# Fitting a nanobody to a Campylobacter glycosyltransferase

The target was a glycosyltransferase family A protein from Campylobacter, or possibly a single domain of it. The nanobody's site was an isoleucine-rich strand and the helices and loops around it.

Target sequence: MNNFKIGIIVAVYNSYPYIKKCVESLINQTYQNIEICLVNDGSTDKDTLDFLNNVINIDDRIIVINKPNGGAGSARNVGIDYFNNIKANIIGGGVRLCNVCR

Starting nanobody: QVQLVESGGGLVQTGDSLRLSCAASGRTSTLLAMGWFRQAPGKERELVAAISLIDGSTYYADFAKGRFTISRDNAKNMLYLRMSSLKPEDTAVYYCAASRMDSIGRRPEDYKYWGQGTQVTVSS

Folding the sequences together gives this model.
Amino acid sequence: MNNFKIGIIVAVYNSYPYIKKCVESLINQTYQNIEICLVNDGSTDKDTLDFLNNVINIDDRIIVINKPNGGAGSARNVGIDYFNNIKANIIGGGVRLCNVCR
Amino acid sequence: QVQLVESGGGLVQTGDSLRLSCAASGRTSTLLAMGWFRQAPGKERELVAAISLIDGSTYYADFAKGRFTISRDNAKNMLYLRMSSLKPEDTAVYYCAASRMDSIGRRPEDYKYWGQGTQVTVSS
């Protein structure tokens, strides 16, 4: 049986409502064994911040990491570090990284 | 998918110290912030202390500053609250809580996962 988890990284910077549409499309994918890491790259607009504060209640596969603004590359590196850390704790499968830029 | 179990509560006397423990199990890699809340009879649940599991930053309620220390052991998936100089007003049920967001929330609704609580009673 295939039980690989796909780790998805989304860099977020002042991107509401696009980020809402992006998260909805990821949640509704056919492949369900995913983890979605939203990396907030120091967003400042209220709508993006409000969305990020509530998004973990939408789906249990979503986590949020906040960082100071540093650009999409630095946000992606935060997500990669997160997924690399959890790879050491995986039993029975692996994590495949999928970078979904904003 | 995440379970939190508190231990270490009990009856102690004013001035005593006590260490609460919280064991996390299940998909603990998704936990990015954890905290301790307490609820005294007739009062609302209130934050005691919290810690980000990403950068280690901490927050303490004013009543806890200088007396309580939050810490964690990632290898054992344990969260601790060391309480010293305990007072009768510290009597409460203490809850372990966790979030999938790394920012420290101060309200109970900011935390998705909860333990069943452990009673701490401080006699005069």

Residues are numbered sequentially along each chain, without an antibody numbering scheme. Every structure here was computed, and every binding outcome is a prediction drawn from it rather than a measurement.

At the start, the binder's CDR3 loop ran along the target strand from Ile62 to Asn66, while CDR1 touched that strand and the helix bearing target Tyr82 and Ile86. Each mutation was made on the best design so far, called the working design.

## CDR1 at the helix, CDR3 at the strand

The first design, S29D, changed a binder serine that rested against target Ile86 and made a backbone hydrogen bond to Tyr82. Predicted binding worsened sharply. The aspartate lay near target Glu35, so repulsion between negative charges was the likely cause.

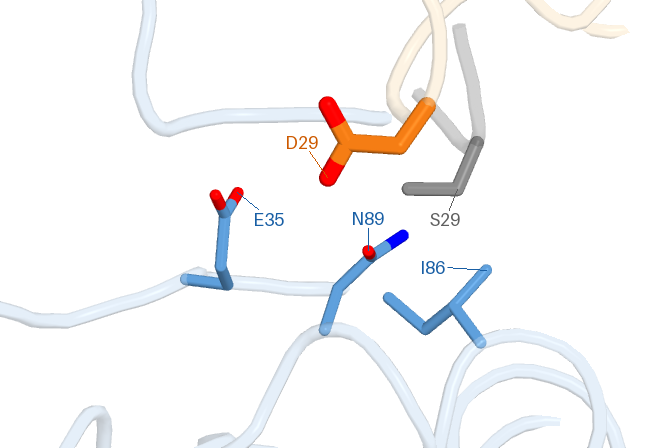
S29D beside target Glu35, Ile86 and Asn89, with the old side chain gray, the new one orange and target residues blue. The close-ups each come from a single predicted structure, whose polar contacts are dashed; a bond that most other predictions lack is treated as absent in the text.

Binder Asp102 paired backbone to backbone with target Val64, packed against Ile65 and Asn66, and hydrogen-bonded to Asn66. The D102P variant was expected to bind far more weakly than the working design. It had no reliable modelled placement, perhaps because proline lacks the amide hydrogen and geometry that strand pairing needs.

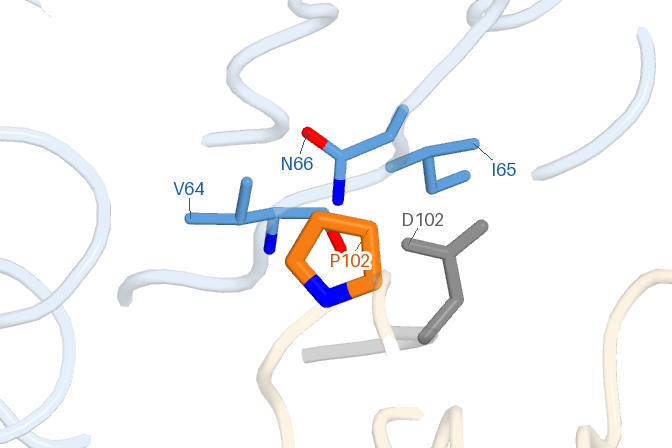
D102P laid onto the earlier design's pose, with target Val64, Ile65 and Asn66.

S29A returned to the serine facing target Tyr82 and Ile86. The predicted result was essentially no change in binding, and serine stayed. Alanine kept the Ile86 contact without the Tyr82 hydrogen bond, suggesting that bond contributed little.

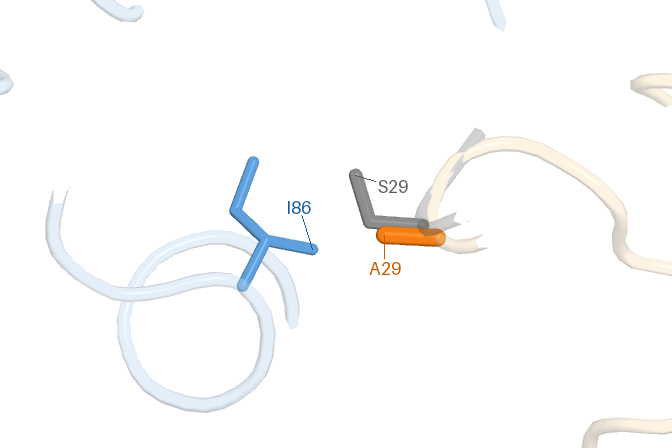
S29A next to target Ile86.

D102I put a branched hydrocarbon in place of the aspartate lying along target Val64 to Asn66. Modelled binding moved steeply downward. No convincing complex emerged. Isoleucine retains an amide hydrogen, so the aspartate's polarity or shape probably mattered too.

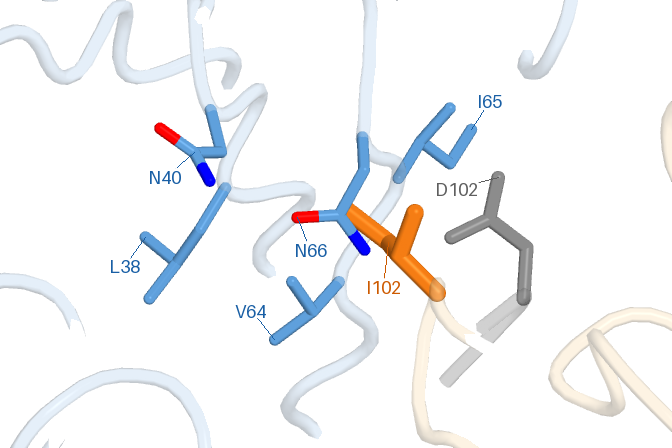
D102I overlaid on the earlier pose, with target Leu38, Asn40 and Val64 to Asn66.

## CDR3 between strand and helix

Binder Ser99 only grazed target Ile56. S99D greatly weakened predicted binding, leaving the nanobody's position uncertain. The serine's faint contact did not explain so large an effect.

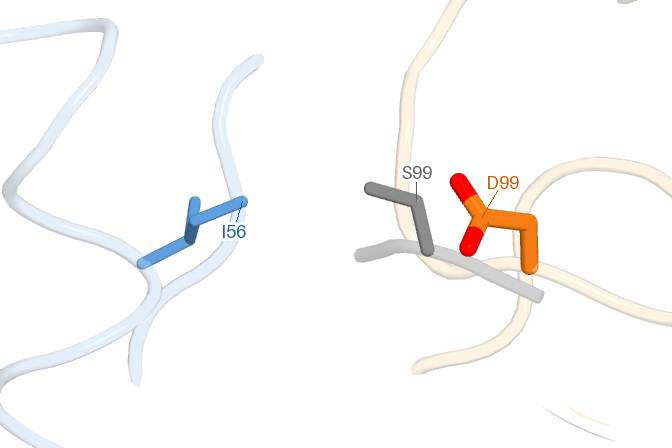
S99D near target Ile56.

Next came M101Y, at a binder methionine nestled against target Asn53 and Val64. Computed binding became much worse. With no dependable pose to inspect, one plausible reading was that the rigid ring could not fit where a flexible chain had.

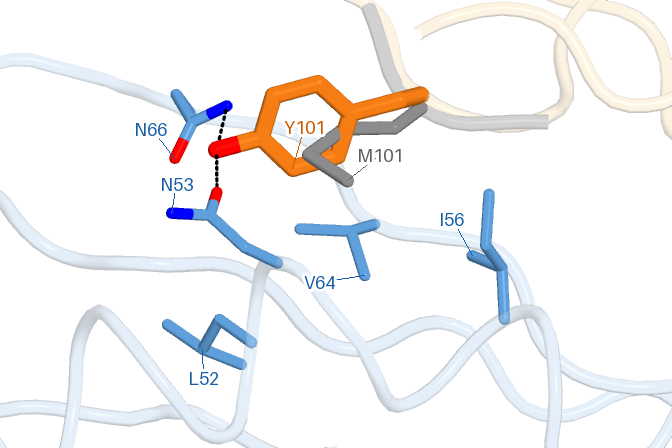
M101Y among target Leu52, Asn53, Ile56, Val64 and Asn66.

Binder Ser103 made only glancing contact with target Asn66. The S103K variant was expected to bind more tightly, and it became the working design. The lysine merely brushed target Asn53 and Asn66, so its contacts offered no clear reason for the gain.

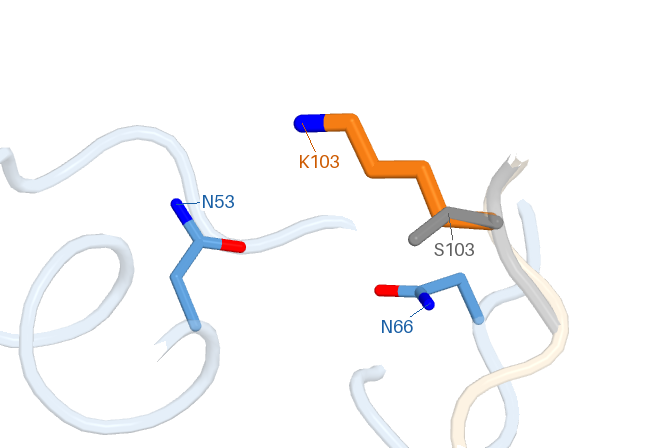
S103K with target Asn53 and Asn66.

S99E replaced the serine at the fringe of target Ile56 with glutamate. The predicted result was a large loss of binding, with no trustworthy placement. Since both acids had fared badly, this position may have been too cramped for them or inhospitable to negative charge.

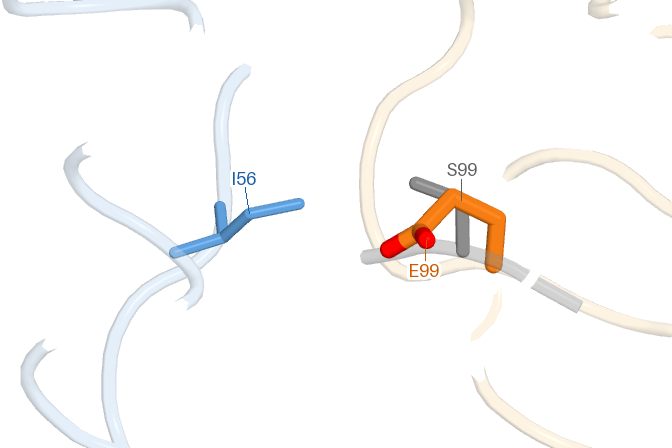
S99E beside target Ile56.

M101N swapped the methionine touching target Asn53 and Val64 for a shorter, polar residue. In the model, binding rose, and the mutation was carried forward with S103K. Asparagine sat against target Ile56 and Val64 and hydrogen-bonded to Asn66. It seemed compact enough to fit while offering that target amide a partner.

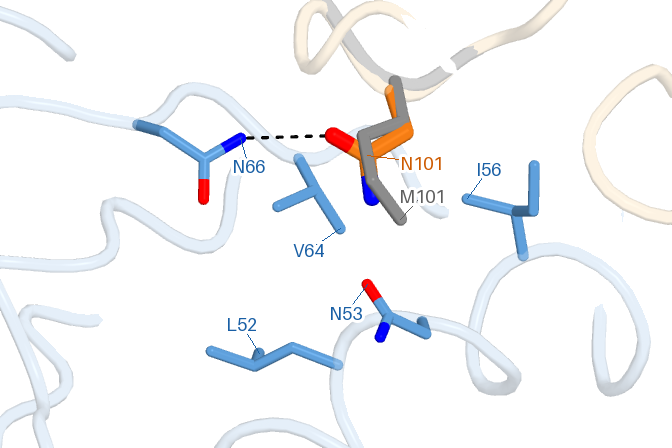
M101N amid target Asn53, Ile56, Val64 and Asn66.

That asparagine, with its contacts to target Ile56, Val64 and Asn66, was then changed to tryptophan. N101W severely weakened predicted binding. As with tyrosine, no credible complex formed, consistent with too little room for an aromatic ring.

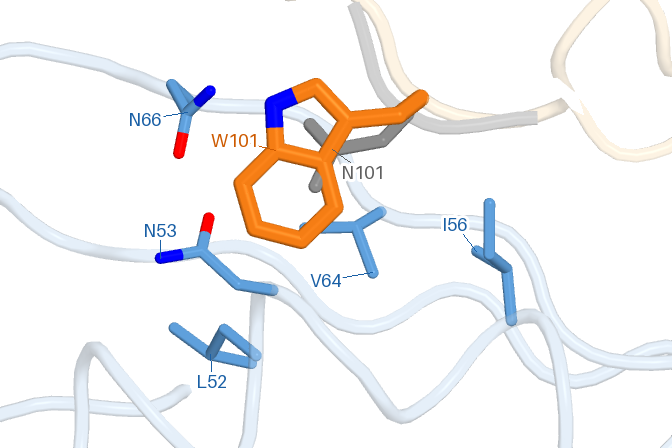
N101W with target Leu52, Ile56, Val64 and Asn66.

## Around the target's acidic residues

The next design, T30R, altered a CDR1 threonine that leaned on target Ile63. Predicted binding held about level, so threonine remained. Arginine formed a salt bridge with target Glu35 and a hydrogen bond to the Asp60 backbone, and binder Lys112 met target Ile56. Those gains may have been offset by losing the Ile63 contact and the hydrogen bonds from binder Ser29 to target Tyr82 and binder Arg100 to target Asp59.

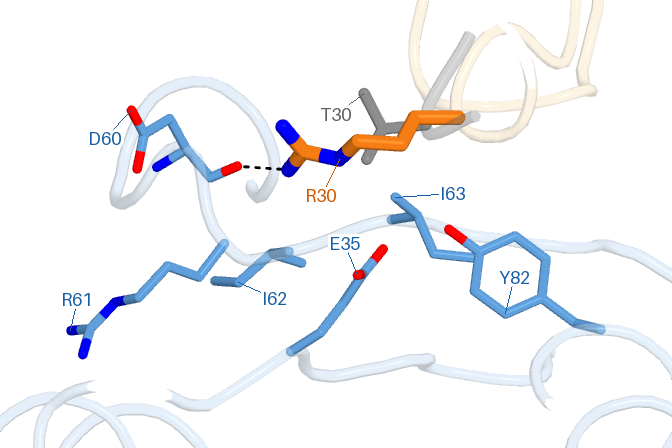
T30R with target Glu35, Asp60 to Ile63, and Tyr82.

Binder Arg100 hydrogen-bonded to the backbones of target Ile56, Asp59 and Ile62 and formed a salt bridge with Asp60. It also packed against Ile56, Asp60 and Ile63 and paired with the Val64 backbone. The R100L variant was expected to bind more weakly. Leucine preserved the packing and pairing, and binder Lys112 gained a bond to the target's Ile56 backbone, while binder Ser29 lost its bond to target Tyr82. The likeliest cost was the loss of arginine's charged tip, well suited to gripping backbone carbonyls.

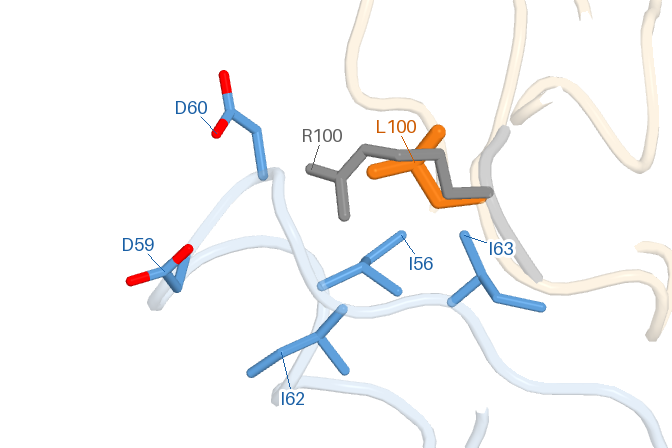
R100L among target Ile56, Asp59, Asp60, Ile62 and Ile63.

## CDR3 near target Asn66

N101T replaced the asparagine that touched target Ile56 and Val64 and bonded to Asn66. The computed result was little change in binding, and asparagine was kept. Threonine reproduced those contacts and added a hydrogen bond to the Val64 backbone. Being small and polar apparently mattered more than the exact side chain.

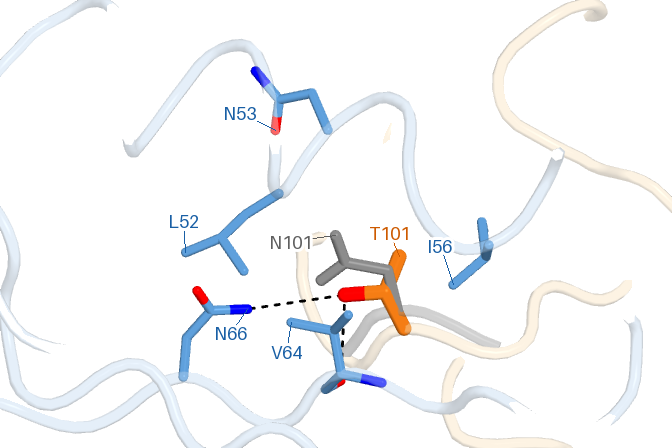
N101T beside target Ile56, Val64 and Asn66.

K103T shortened the lysine that skimmed target Asn53 and Asn66. Modelled binding fell. Threonine hydrogen-bonded to Asn66, but binder Leu32 lost contact with target Ile65, so a local gain may have come at the expense of packing elsewhere.

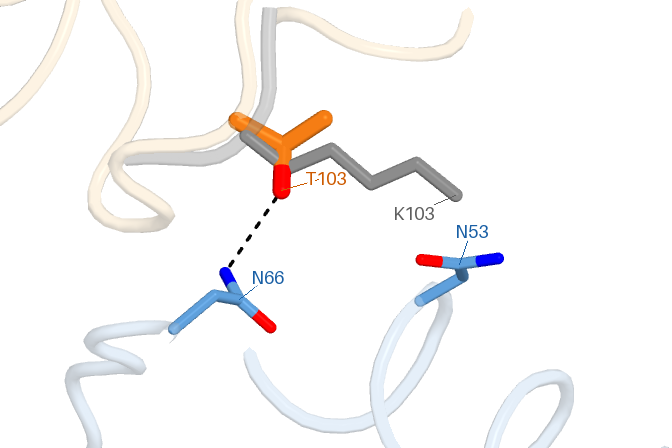
K103T near target Asn53 and Asn66.

## Along the strand and out to the helix

Binder Leu32 lay across target Ile63 and Ile65. L32K weakened predicted binding drastically, and the model could not place the nanobody reliably. A charge was probably costly to bury against those nonpolar side chains.

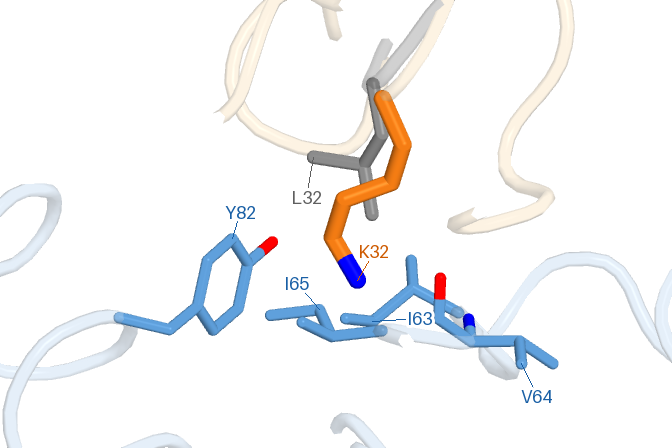
L32K superimposed on the earlier pose, with target Ile63, Val64, Ile65 and Tyr82.

T30V exchanged a hydroxyl for a methyl on the threonine touching target Ile63. Predicted binding improved, and the mutation joined the working design. Valine kept that contact, while binder Arg27 gained a salt bridge to target Glu35 and binder Lys112 settled against target Ile56. A nonpolar residue of the same shape plausibly suited Ile63 better, though the contacts elsewhere may also have helped.

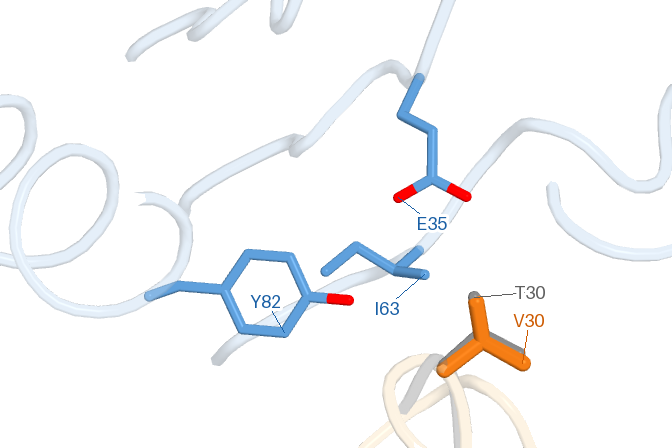
T30V with target Glu35, Ile63 and Tyr82.

Binder Asp102 still touched target Ile65 and hydrogen-bonded with Val64 and Asn66. The D102Q variant was expected to bind more weakly than the working design. Glutamine kept the hydrogen bonds but lost the Ile65 contact, and binder Lys103 lost a bond it had by then formed with target Asn53. Staying polar may explain why glutamine did less harm than proline or isoleucine, although the shorter, charged aspartate seemed to fit better.

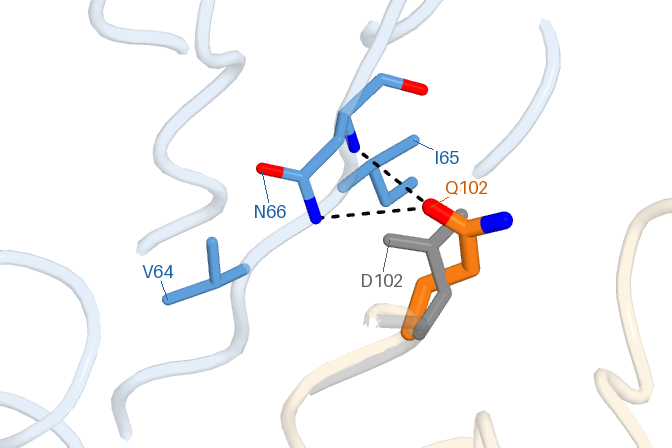
D102Q along target Val64, Ile65 and Asn66.

S29T added a methyl group to the serine contacting target Tyr82 and Ile86. The predicted result was about the same binding, so it was not adopted. Those contacts persisted, and binder Asn101 gained a hydrogen bond to the backbone of target Leu52. Small, uncharged residues appeared interchangeable here.

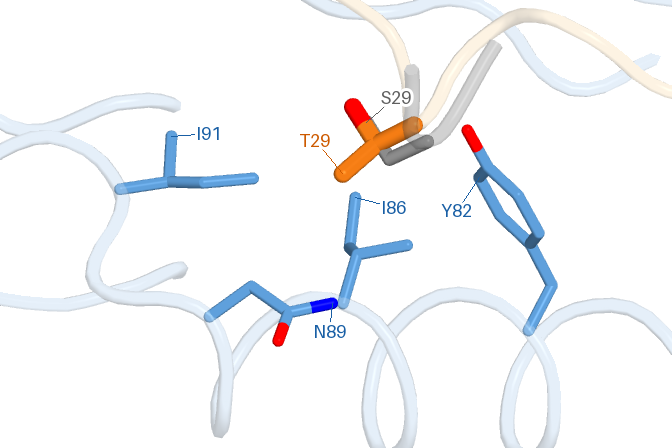
S29T beside target Tyr82, Ile86, Asn89 and Ile91.

## The interface as a whole

The best design combined T30V, M101N and S103K. It was predicted to bind far better than the starting nanobody, with a confidently modelled interface.

Final nanobody: QVQLVESGGGLVQTGDSLRLSCAASGRTSVLLAMGWFRQAPGKERELVAAISLIDGSTYYADFAKGRFTISRDNAKNMLYLRMSSLKPEDTAVYYCAASRNDKIGRRPEDYKYWGQGTQVTVSS

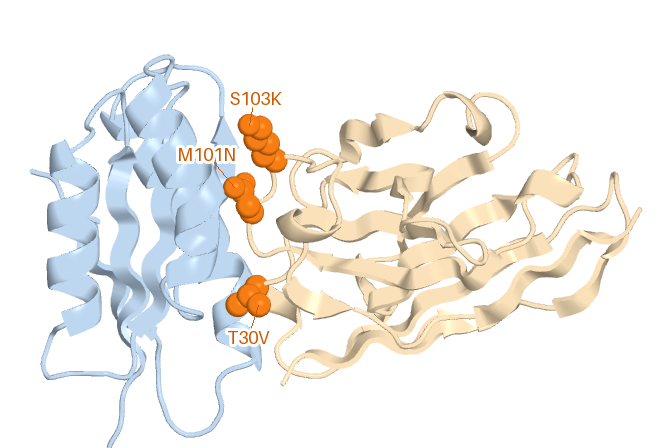
The whole final complex, with the target pale blue, the binder pale orange and side chains that differ from the start as orange spheres.

The predictions favor a binder whose CDR3 pairs with the target backbone at Val64, using Arg100 to grip the target's backbone carbonyls and Asp102 to engage target Asn66. Between them, position 101 does best with a small polar side chain such as asparagine or threonine. At 103, lysine is preferred to serine or threonine.

In CDR1, they favor nonpolar Val30 and Leu32 over the target's Ile63 and Ile65, with a small neutral residue at 29. They argue against acids at binder positions 29 and 99, lysine at 32, aromatic rings at 101, and giving up Arg100 or Asp102.